The starting design is a nanobody that sits across a helical face and neighboring strands of its target, a pyridoxamine 5'-phosphate oxidase N-terminal domain-containing protein from Actinomycetes.

Target: MAGLEQLGSEKYALLTTFRRDGRAVATPLWVVPDGSGLGFWTVADSGKVKRIRNSGRVTVAPCDMRGKPTGEPVEATARIGDQADFQRVAGTLKKKYGLMGRLTVLGSRLRRGADGTVVVLVS

Starting nanobody: AVQLQASGGGFVQPGGSLRLSCAASGFTPSIDAVGWFRQAPGKEREFVSAILLRGGSTYYADSVKGRFTISRDNSKNTVYLQMNSLRAEDTATYYCAAMELFSEERSFPFYYWGQGTQVTVSS

Computed backbone of the complex, before any changes:
Amino acid sequence: MAGLEQLGSEKYALLTTFRRDGRAVATPLWVVPDGSGLGFWTVADSGKVKRIRNSGRVTVAPCDMRGKPTGEPVEATARIGDQADFQRVAGTLKKKYGLMGRLTVLGSRLRRGADGTVVVLVS
Amino acid sequence: AVQLQASGGGFVQPGGSLRLSCAASGFTPSIDAVGWFRQAPGKEREFVSAILLRGGSTYYADSVKGRFTISRDNSKNTVYLQMNSLRAEDTATYYCAAMELFSEERSFPFYYWGQGTQVTVSS
């Protein structure tokens, strides 16, 4: 889909996950391209990861840093990536966001440990 | 409340040195790093250097690496930027910021900015 793939060039994307009762929970995240889809990096022990493990249904929209949408949401499917996916997406994120990307990834892993973060793949 | 105050700017000839100070208060456990940024007139604010509060790792923009040194005095809750071998292109307003690098609610830094201090490098 042209809409989803294009979101990988945005600075921020609003990833919306859904509770079992259908309530939407939106999170502004750094986003990277991953093939024809998207990659996100986030806290492993988080509500969004739990929601994605329950249901892969998500929407993604461009947004500002505070999470205000700047374009229409795109329907998509999310999954939690494995170790190879993590290395690929983290590498792309560091390249896209430069030194701040490197600082943020390393600082978070030092604070949370190596298993404290995961990647989310969206297609 | 997180508060930061940058000081120590001034007028210096090329090749000279200055030491900037960032006095900090009100830090929460979520603050991961303190950084220095600079902004020249008509340009965007750019990263200069940062120090991680856990472990003390330091980071530098390529343009200042080898010339600038960031350090921290925990007893005074102060972060310093020693600037040596100053050049005309280092002229800018310098800002310090406390950073929450990562959270469940976002995958990118949140900044608490201090007031800036002017550094002018001129013959």

Numbering runs sequentially along each chain, with no antibody scheme. The binder's CDR2 and framework Phe47 rest on the target's helical stretch from Leu99 to Arg111, while CDR1 meets Arg111. CDR3 reaches across to the target's Trp30, Trp41 and Lys48. Nothing here is measured in a lab: structures and outcomes alike are computed.

## Mutant 1: R54L/F110Y

What happens when R54L in CDR2 is paired with F110Y in CDR3?

Prediction: The pair comes out ahead and becomes the current lead. Binder Arg54 lies against target Arg111, bringing positive charges together, whereas Leu54 rests on target Leu110. Neither side chain at binder position 110 makes lasting contact. Trading repulsion for hydrophobic contact is the likely benefit, though neither change is tested alone.

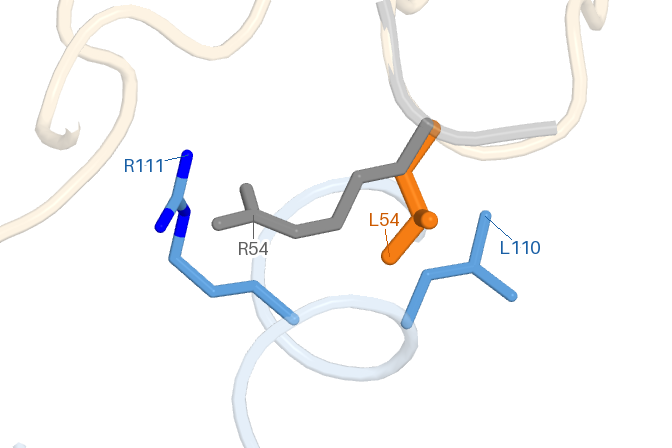
R54L beside target Leu110 and Arg111, with the old side chain gray, the new one orange and target residues blue. These views use one predicted model apiece and draw its polar contacts as dashes; the text follows the consensus of the predictions, so the two can differ.

## Mutant 2: S30A

Does removing a CDR1 hydroxyl with S30A matter?

Prediction: The calculation finds little difference, so serine stays. In the current lead, binder Ser30 only grazes target Arg111, and alanine does the same.

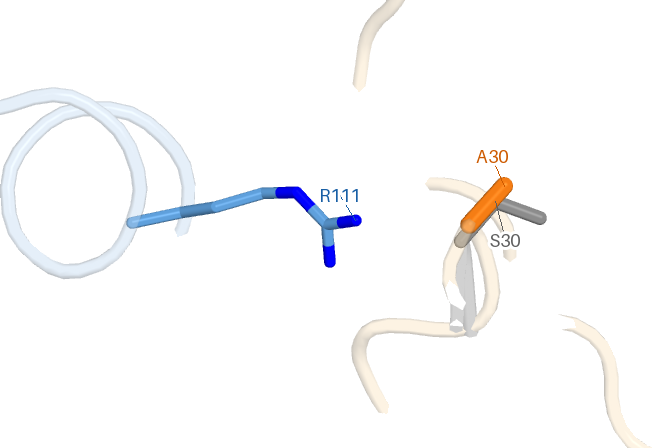
S30A beside target Arg111.

## Mutant 3: P29Y

What does an aromatic ring do next door, in P29Y?

Prediction: Modelled binding is about the same, and the change is not kept. Binder residue 29 hydrogen-bonds to target Arg111 through its backbone, which tyrosine supplies just as proline does.

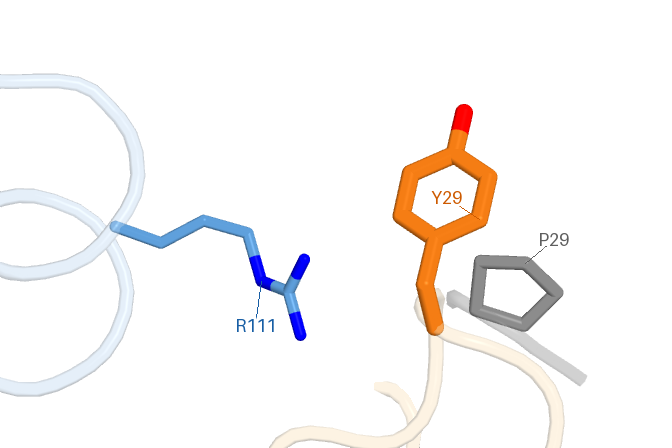
P29Y with target Arg111.

## Mutant 4: E104G

How does CDR3 respond when E104G removes a side chain?

Prediction: Computed binding is far weaker. Binder Glu104 lies against target Val43 and Ser46 and makes a backbone hydrogen bond to Lys48. Glycine loses that bond and merely brushes target Val43 and Arg112. Its flexibility may also loosen the loop.

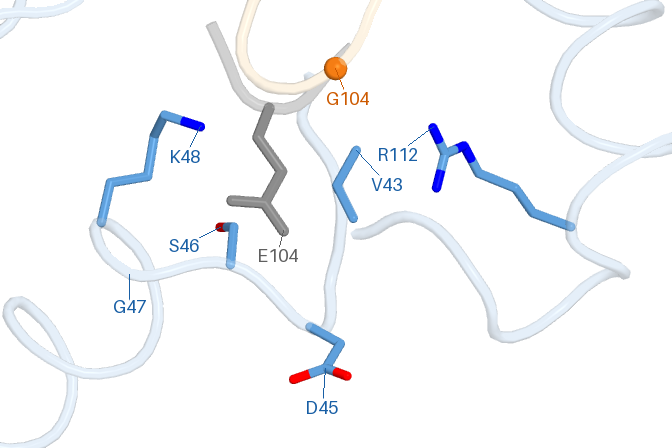
E104G among target Val43, Ser46, Lys48 and Arg112.

## Mutant 5: F108G

What if glycine replaces a CDR3 ring, as in F108G?

Prediction: The calculation disfavors it. Binder Phe108 nestles among target Tyr12, Pro28, Leu29, Trp30 and Met65, while glycine hardly reaches Trp30. Binder Arg106 and Ser107 pick up contacts with target Pro28, but Glu104 loses target Val43. The rearrangement apparently cannot replace a ring covering this hydrophobic patch.

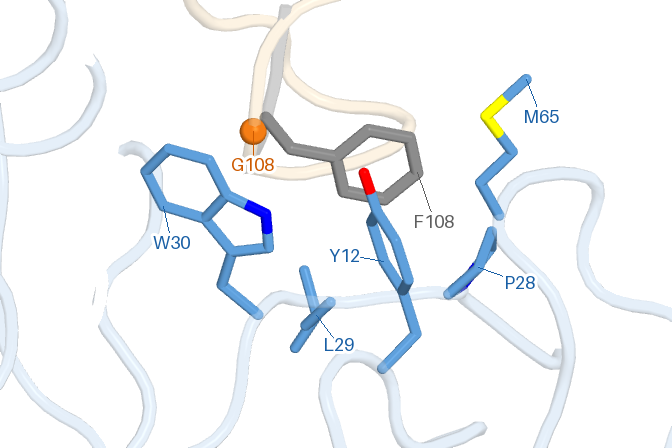
F108G with target Tyr12, Pro28, Leu29, Trp30 and Met65.

## Mutant 6: P29K

Does a positive charge in CDR1, from P29K, make a difference?

Prediction: The mutant comes out roughly level with the current lead, which stays. The backbone hydrogen bond to target Arg111 persists, and lysine adds no contact.

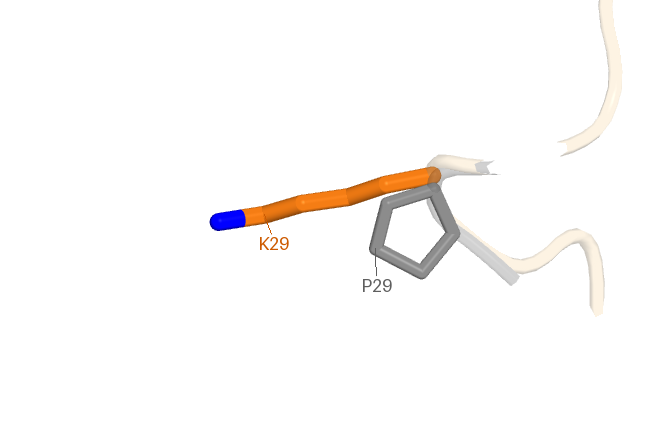
P29K, with no target residue near enough to draw.

## Mutant 7: A50L

What comes of enlarging a small CDR2 residue with A50L?

Prediction: The change is expected to destabilize the complex greatly. Binder Ala50 just skims target Leu103. Leucine presses on both Met100 and Leu103, and the nanobody shifts.

CDR3 gains contacts with target Met65, Arg66 and Gly107. However, target Arg111 loses its hydrogen bond to binder Pro29 and its salt bridge to Asp32, and binder Leu52 leaves target Leu103. The extra bulk probably levers the nanobody out of position.

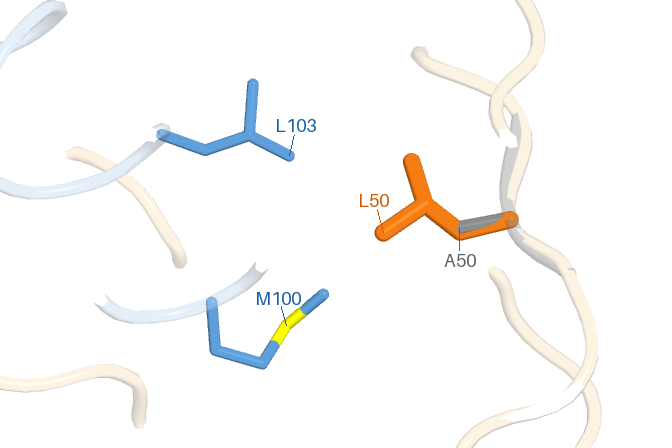
A50L near target Met100 and Leu103, with the old binder laid onto the new pose.

## Mutant 8: Y59K/L101R

How does the helical face receive the positive charges of Y59K/L101R?

Prediction: This mutant falls far behind. Binder Tyr59 covers target Leu99, Leu103 and Leu106, while lysine scarcely meets Leu103. Binder Leu101 rests on target Leu103 and Thr104, while arginine ends up against the like-charged Arg111. Neighboring contacts also rearrange. Lost hydrophobic packing and charge repulsion are both plausible causes, but their shares cannot be separated.

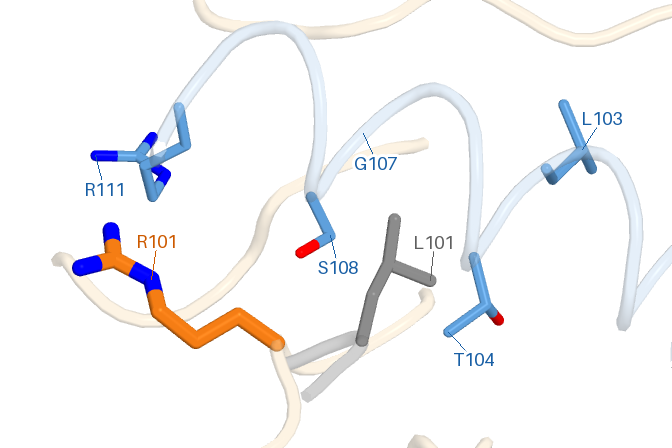
L101R with target Leu103, Thr104 and Arg111.

## Mutant 9: E105R

What does reversing a CDR3 charge with E105R do?

Prediction: Computed binding hardly moves, and glutamate stays. Either side chain makes only glancing contact with target Thr27 and Pro28. Binder Phe102 gains a backbone hydrogen bond to target Arg112, without evident benefit.

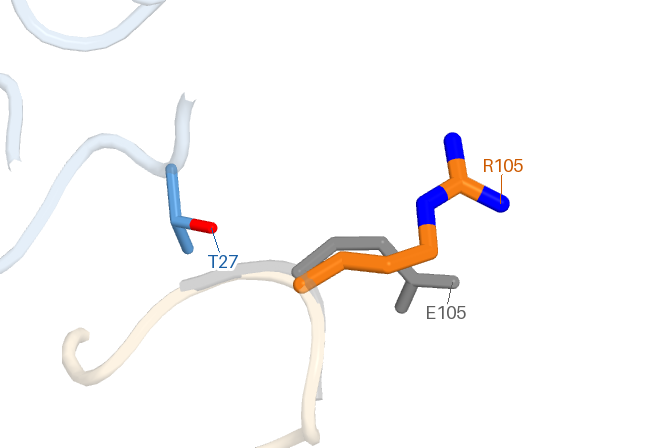
E105R near target Thr27.

## Mutant 10: Y59W

How does a larger aromatic side chain fare in CDR2, with Y59W?

Prediction: The change is favored by the calculation and joins R54L/F110Y in the current lead. Tryptophan keeps tyrosine's contacts with target Leu99, Leu103 and Leu106 and also reaches Arg102. Its broader ring system probably covers this leucine-rich surface more completely.

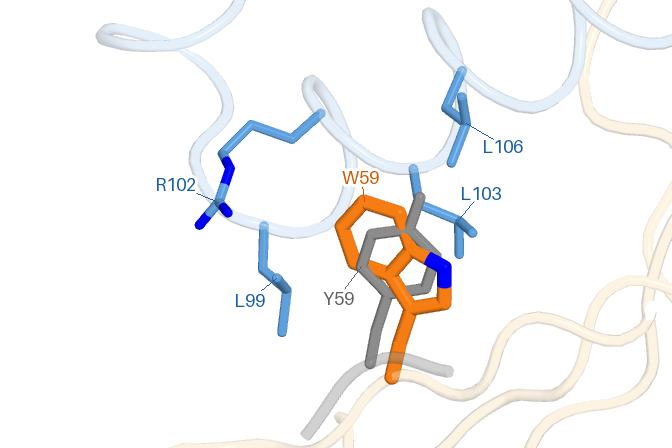
Y59W against target Leu99, Arg102, Leu103 and Leu106.

## Mutant 11: P29Q

Does a neutral, polar side chain alter things in P29Q?

Prediction: The calculation has no real preference, so proline remains. Glutamine makes the same backbone hydrogen bond to target Arg111.

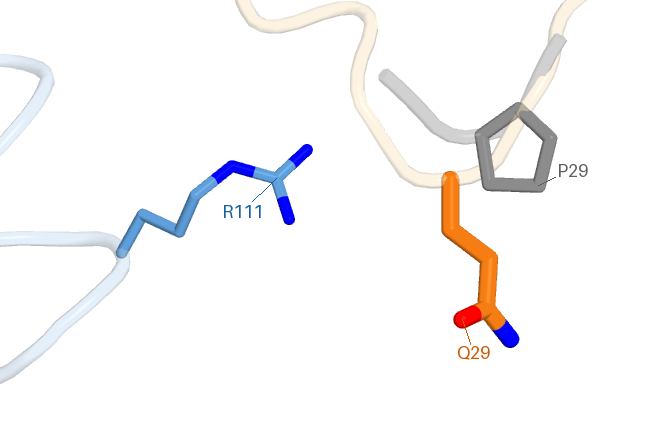
P29Q beside target Arg111.

## Mutant 12: F102Y

What follows when F102Y adds a hydroxyl to a CDR3 ring?

Prediction: Modelled binding is weaker. Binder Phe102 occupies a site lined by target Trp41, Thr42, Val43, Ser108, Arg112 and Thr117. Tyrosine hydrogen-bonds to Arg112 and reaches target Thr104, but gives up Thr42 and Thr117. The longer, more polar side chain may fit less comfortably despite its new bond.

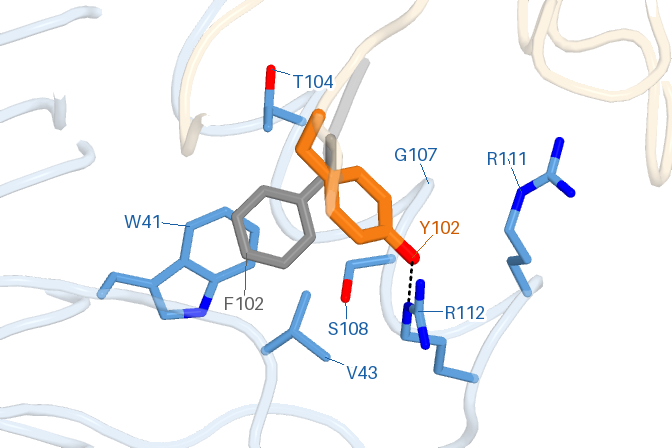
F102Y among target Trp41, Val43, Thr104, Ser108 and Arg112.

## Mutant 13: P29N

And what about a shorter amide in CDR1, with P29N?

Prediction: The result is essentially a tie, leaving the current lead in place. The backbone hydrogen bond to target Arg111 survives again, suggesting that side-chain identity matters little here.

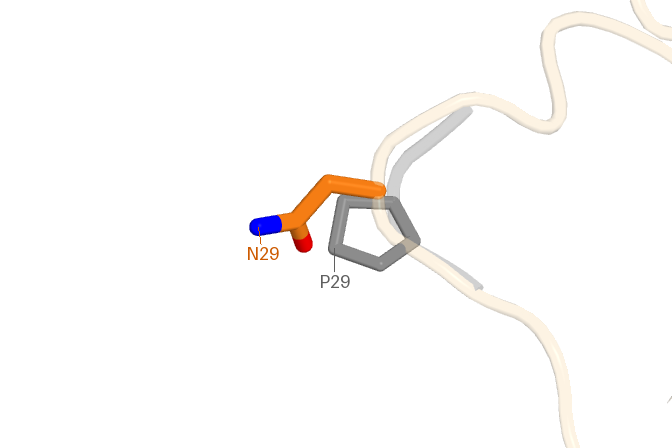
P29N, with no target residue within drawing range.

## Mutant 14: F108N

What is the effect of swapping a ring for an amide in F108N?

Prediction: The calculation strongly disfavors it. Asparagine still meets target Tyr12 and Trp30 but loses Pro28, Leu29 and Met65, and binder Ser107 also leaves target Leu29. Together with F108G, this suggests the patch needs a large nonpolar partner.

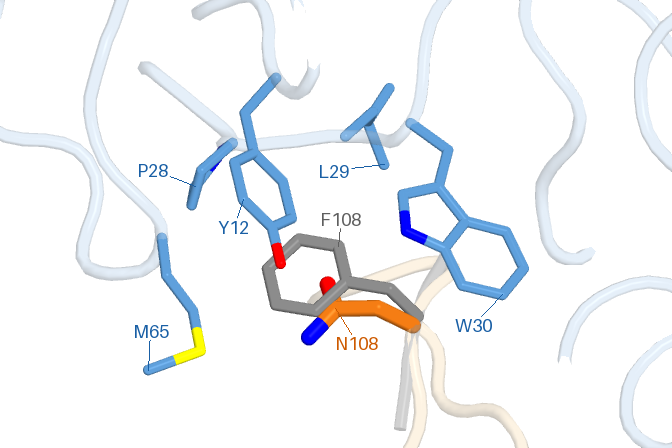
F108N with target Tyr12, Pro28, Leu29, Trp30 and Met65.

## Mutant 15: W59F/F108W

What if two aromatic residues trade places, in W59F/F108W?

Prediction: The pair comes out behind. Binder Phe59 retains target Arg102, Leu103 and Leu106 but loses Leu99. Binder Trp108 meets the same residues as phenylalanine, while contact with target Trp30 passes from binder Pro109 to Ser107. Reduced helix coverage, a nudged CDR3 or both could be responsible.

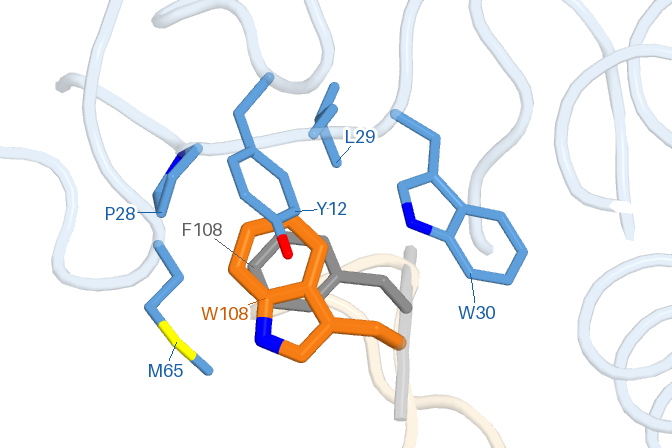
F108W among target Tyr12, Pro28, Leu29, Trp30 and Met65.

## Mutant 16: E104W

How does a bulky ring compare with glutamate in E104W?

Prediction: The change is expected to destabilize the complex severely. Tryptophan contacts target Val43 and Asp45, but lacks glutamate's contact with Ser46 and its backbone hydrogen bond to Lys48. Binder Leu54 and Ser107 also lose packing. Glycine forfeits the same Ser46 and Lys48 contacts, so glutamate seems to provide a specific fit, perhaps helped by the lysine's opposite charge.

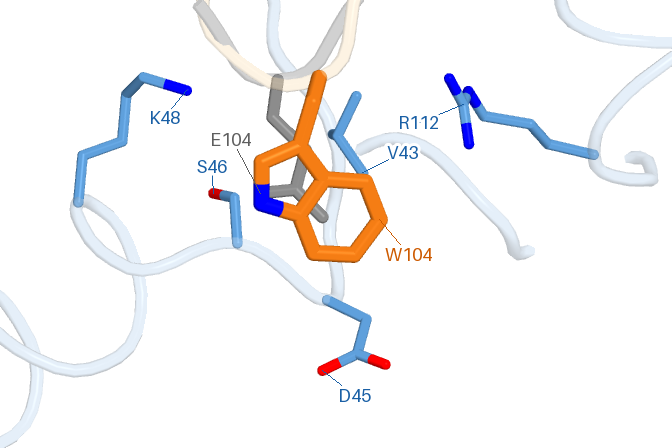
E104W near target Val43, Asp45, Ser46 and Lys48.

## Mutant 17: R106F

What happens when R106F makes a charged CDR3 position hydrophobic?

Prediction: Computed binding is weaker. Arginine and phenylalanine both make only faint contact with target Thr27, Pro28 and Leu29, so the contacts do not explain the result.

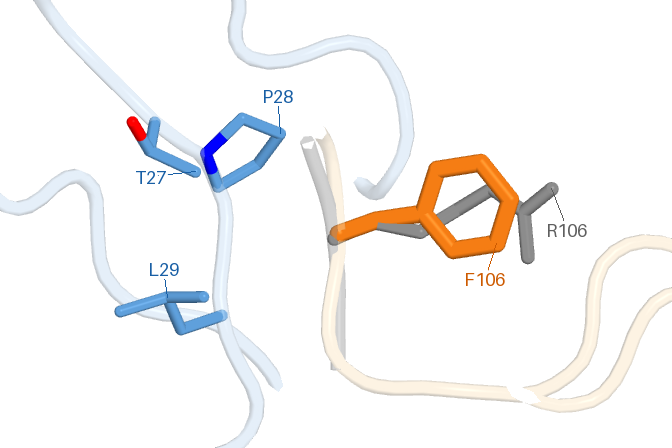
R106F beside target Thr27, Pro28 and Leu29.

## Mutant 18: F102L

How does a branched side chain compare with the ring in F102L?

Prediction: This mutant comes out far ahead and becomes the current lead. Leucine keeps target Trp41, Val43 and Ser108, drops Thr42 and Thr117, and exchanges packing against Arg112 for a backbone hydrogen bond. Nearby, binder Leu101 moves from target Leu103 to Gly107, binder Pro109 gains target Thr104, and binder Leu52 loses target Leu106.

A smaller hydrophobic residue may let CDR3 settle better, consistent with tyrosine's poorer showing. The hydrogen bond alone is an unlikely explanation, since it also appears with E105R.

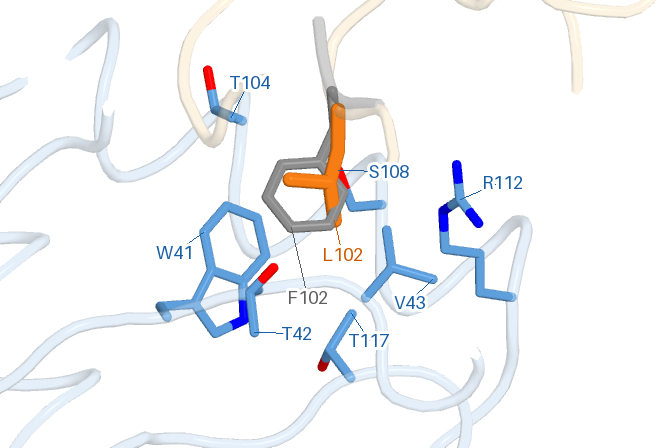
F102L among target Trp41, Val43, Ser108 and Arg112.

## The resulting design

The best design overall carries R54L/Y59W/F102L/F110Y. Its predicted binding is far stronger than that of the starting nanobody, and its interface is modelled with confidence.

Final nanobody: AVQLQASGGGFVQPGGSLRLSCAASGFTPSIDAVGWFRQAPGKEREFVSAILLLGGSTWYADSVKGRFTISRDNSKNTVYLQMNSLRAEDTATYYCAAMELLSEERSFPYYYWGQGTQVTVSS

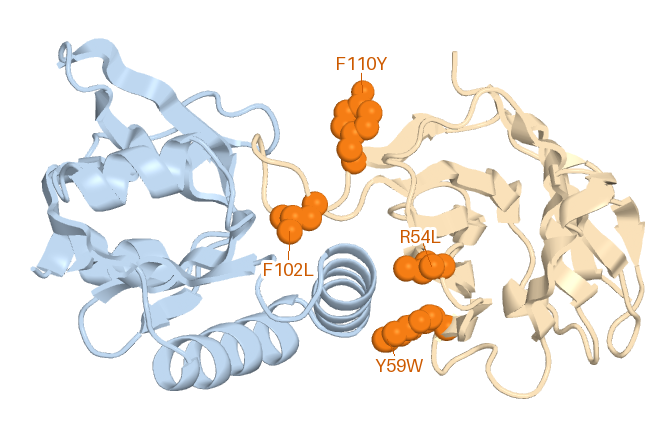
The whole final complex, with the target pale blue, the binder pale orange and side chains that differ from the start as orange spheres.

## What this target wants

Along the target's helical face, the predictions favor hydrophobic cover: a broad tryptophan at binder position 59, alongside Phe47, Leu52, Leu101 and probably leucine at 54. Binder position 50 does better with alanine than with bulkier leucine. Target Arg111 is met by binder Asp32 and the CDR1 backbone, and arginine placed against it from binder position 54 or 101 looks unfavorable, though both clues come from paired changes.

In CDR3, the predictions favor leucine over an aromatic ring at 102, glutamate at 104 beside target Ser46 and Lys48, and phenylalanine at 108 on the patch around target Trp30, flanked by binder Ser107 and Pro109. They argue against small or polar residues at binder position 108, glycine or tryptophan at 104, and phenylalanine at 106. Binder positions 29, 30 and 105 accept the changes tried, with no predicted gain.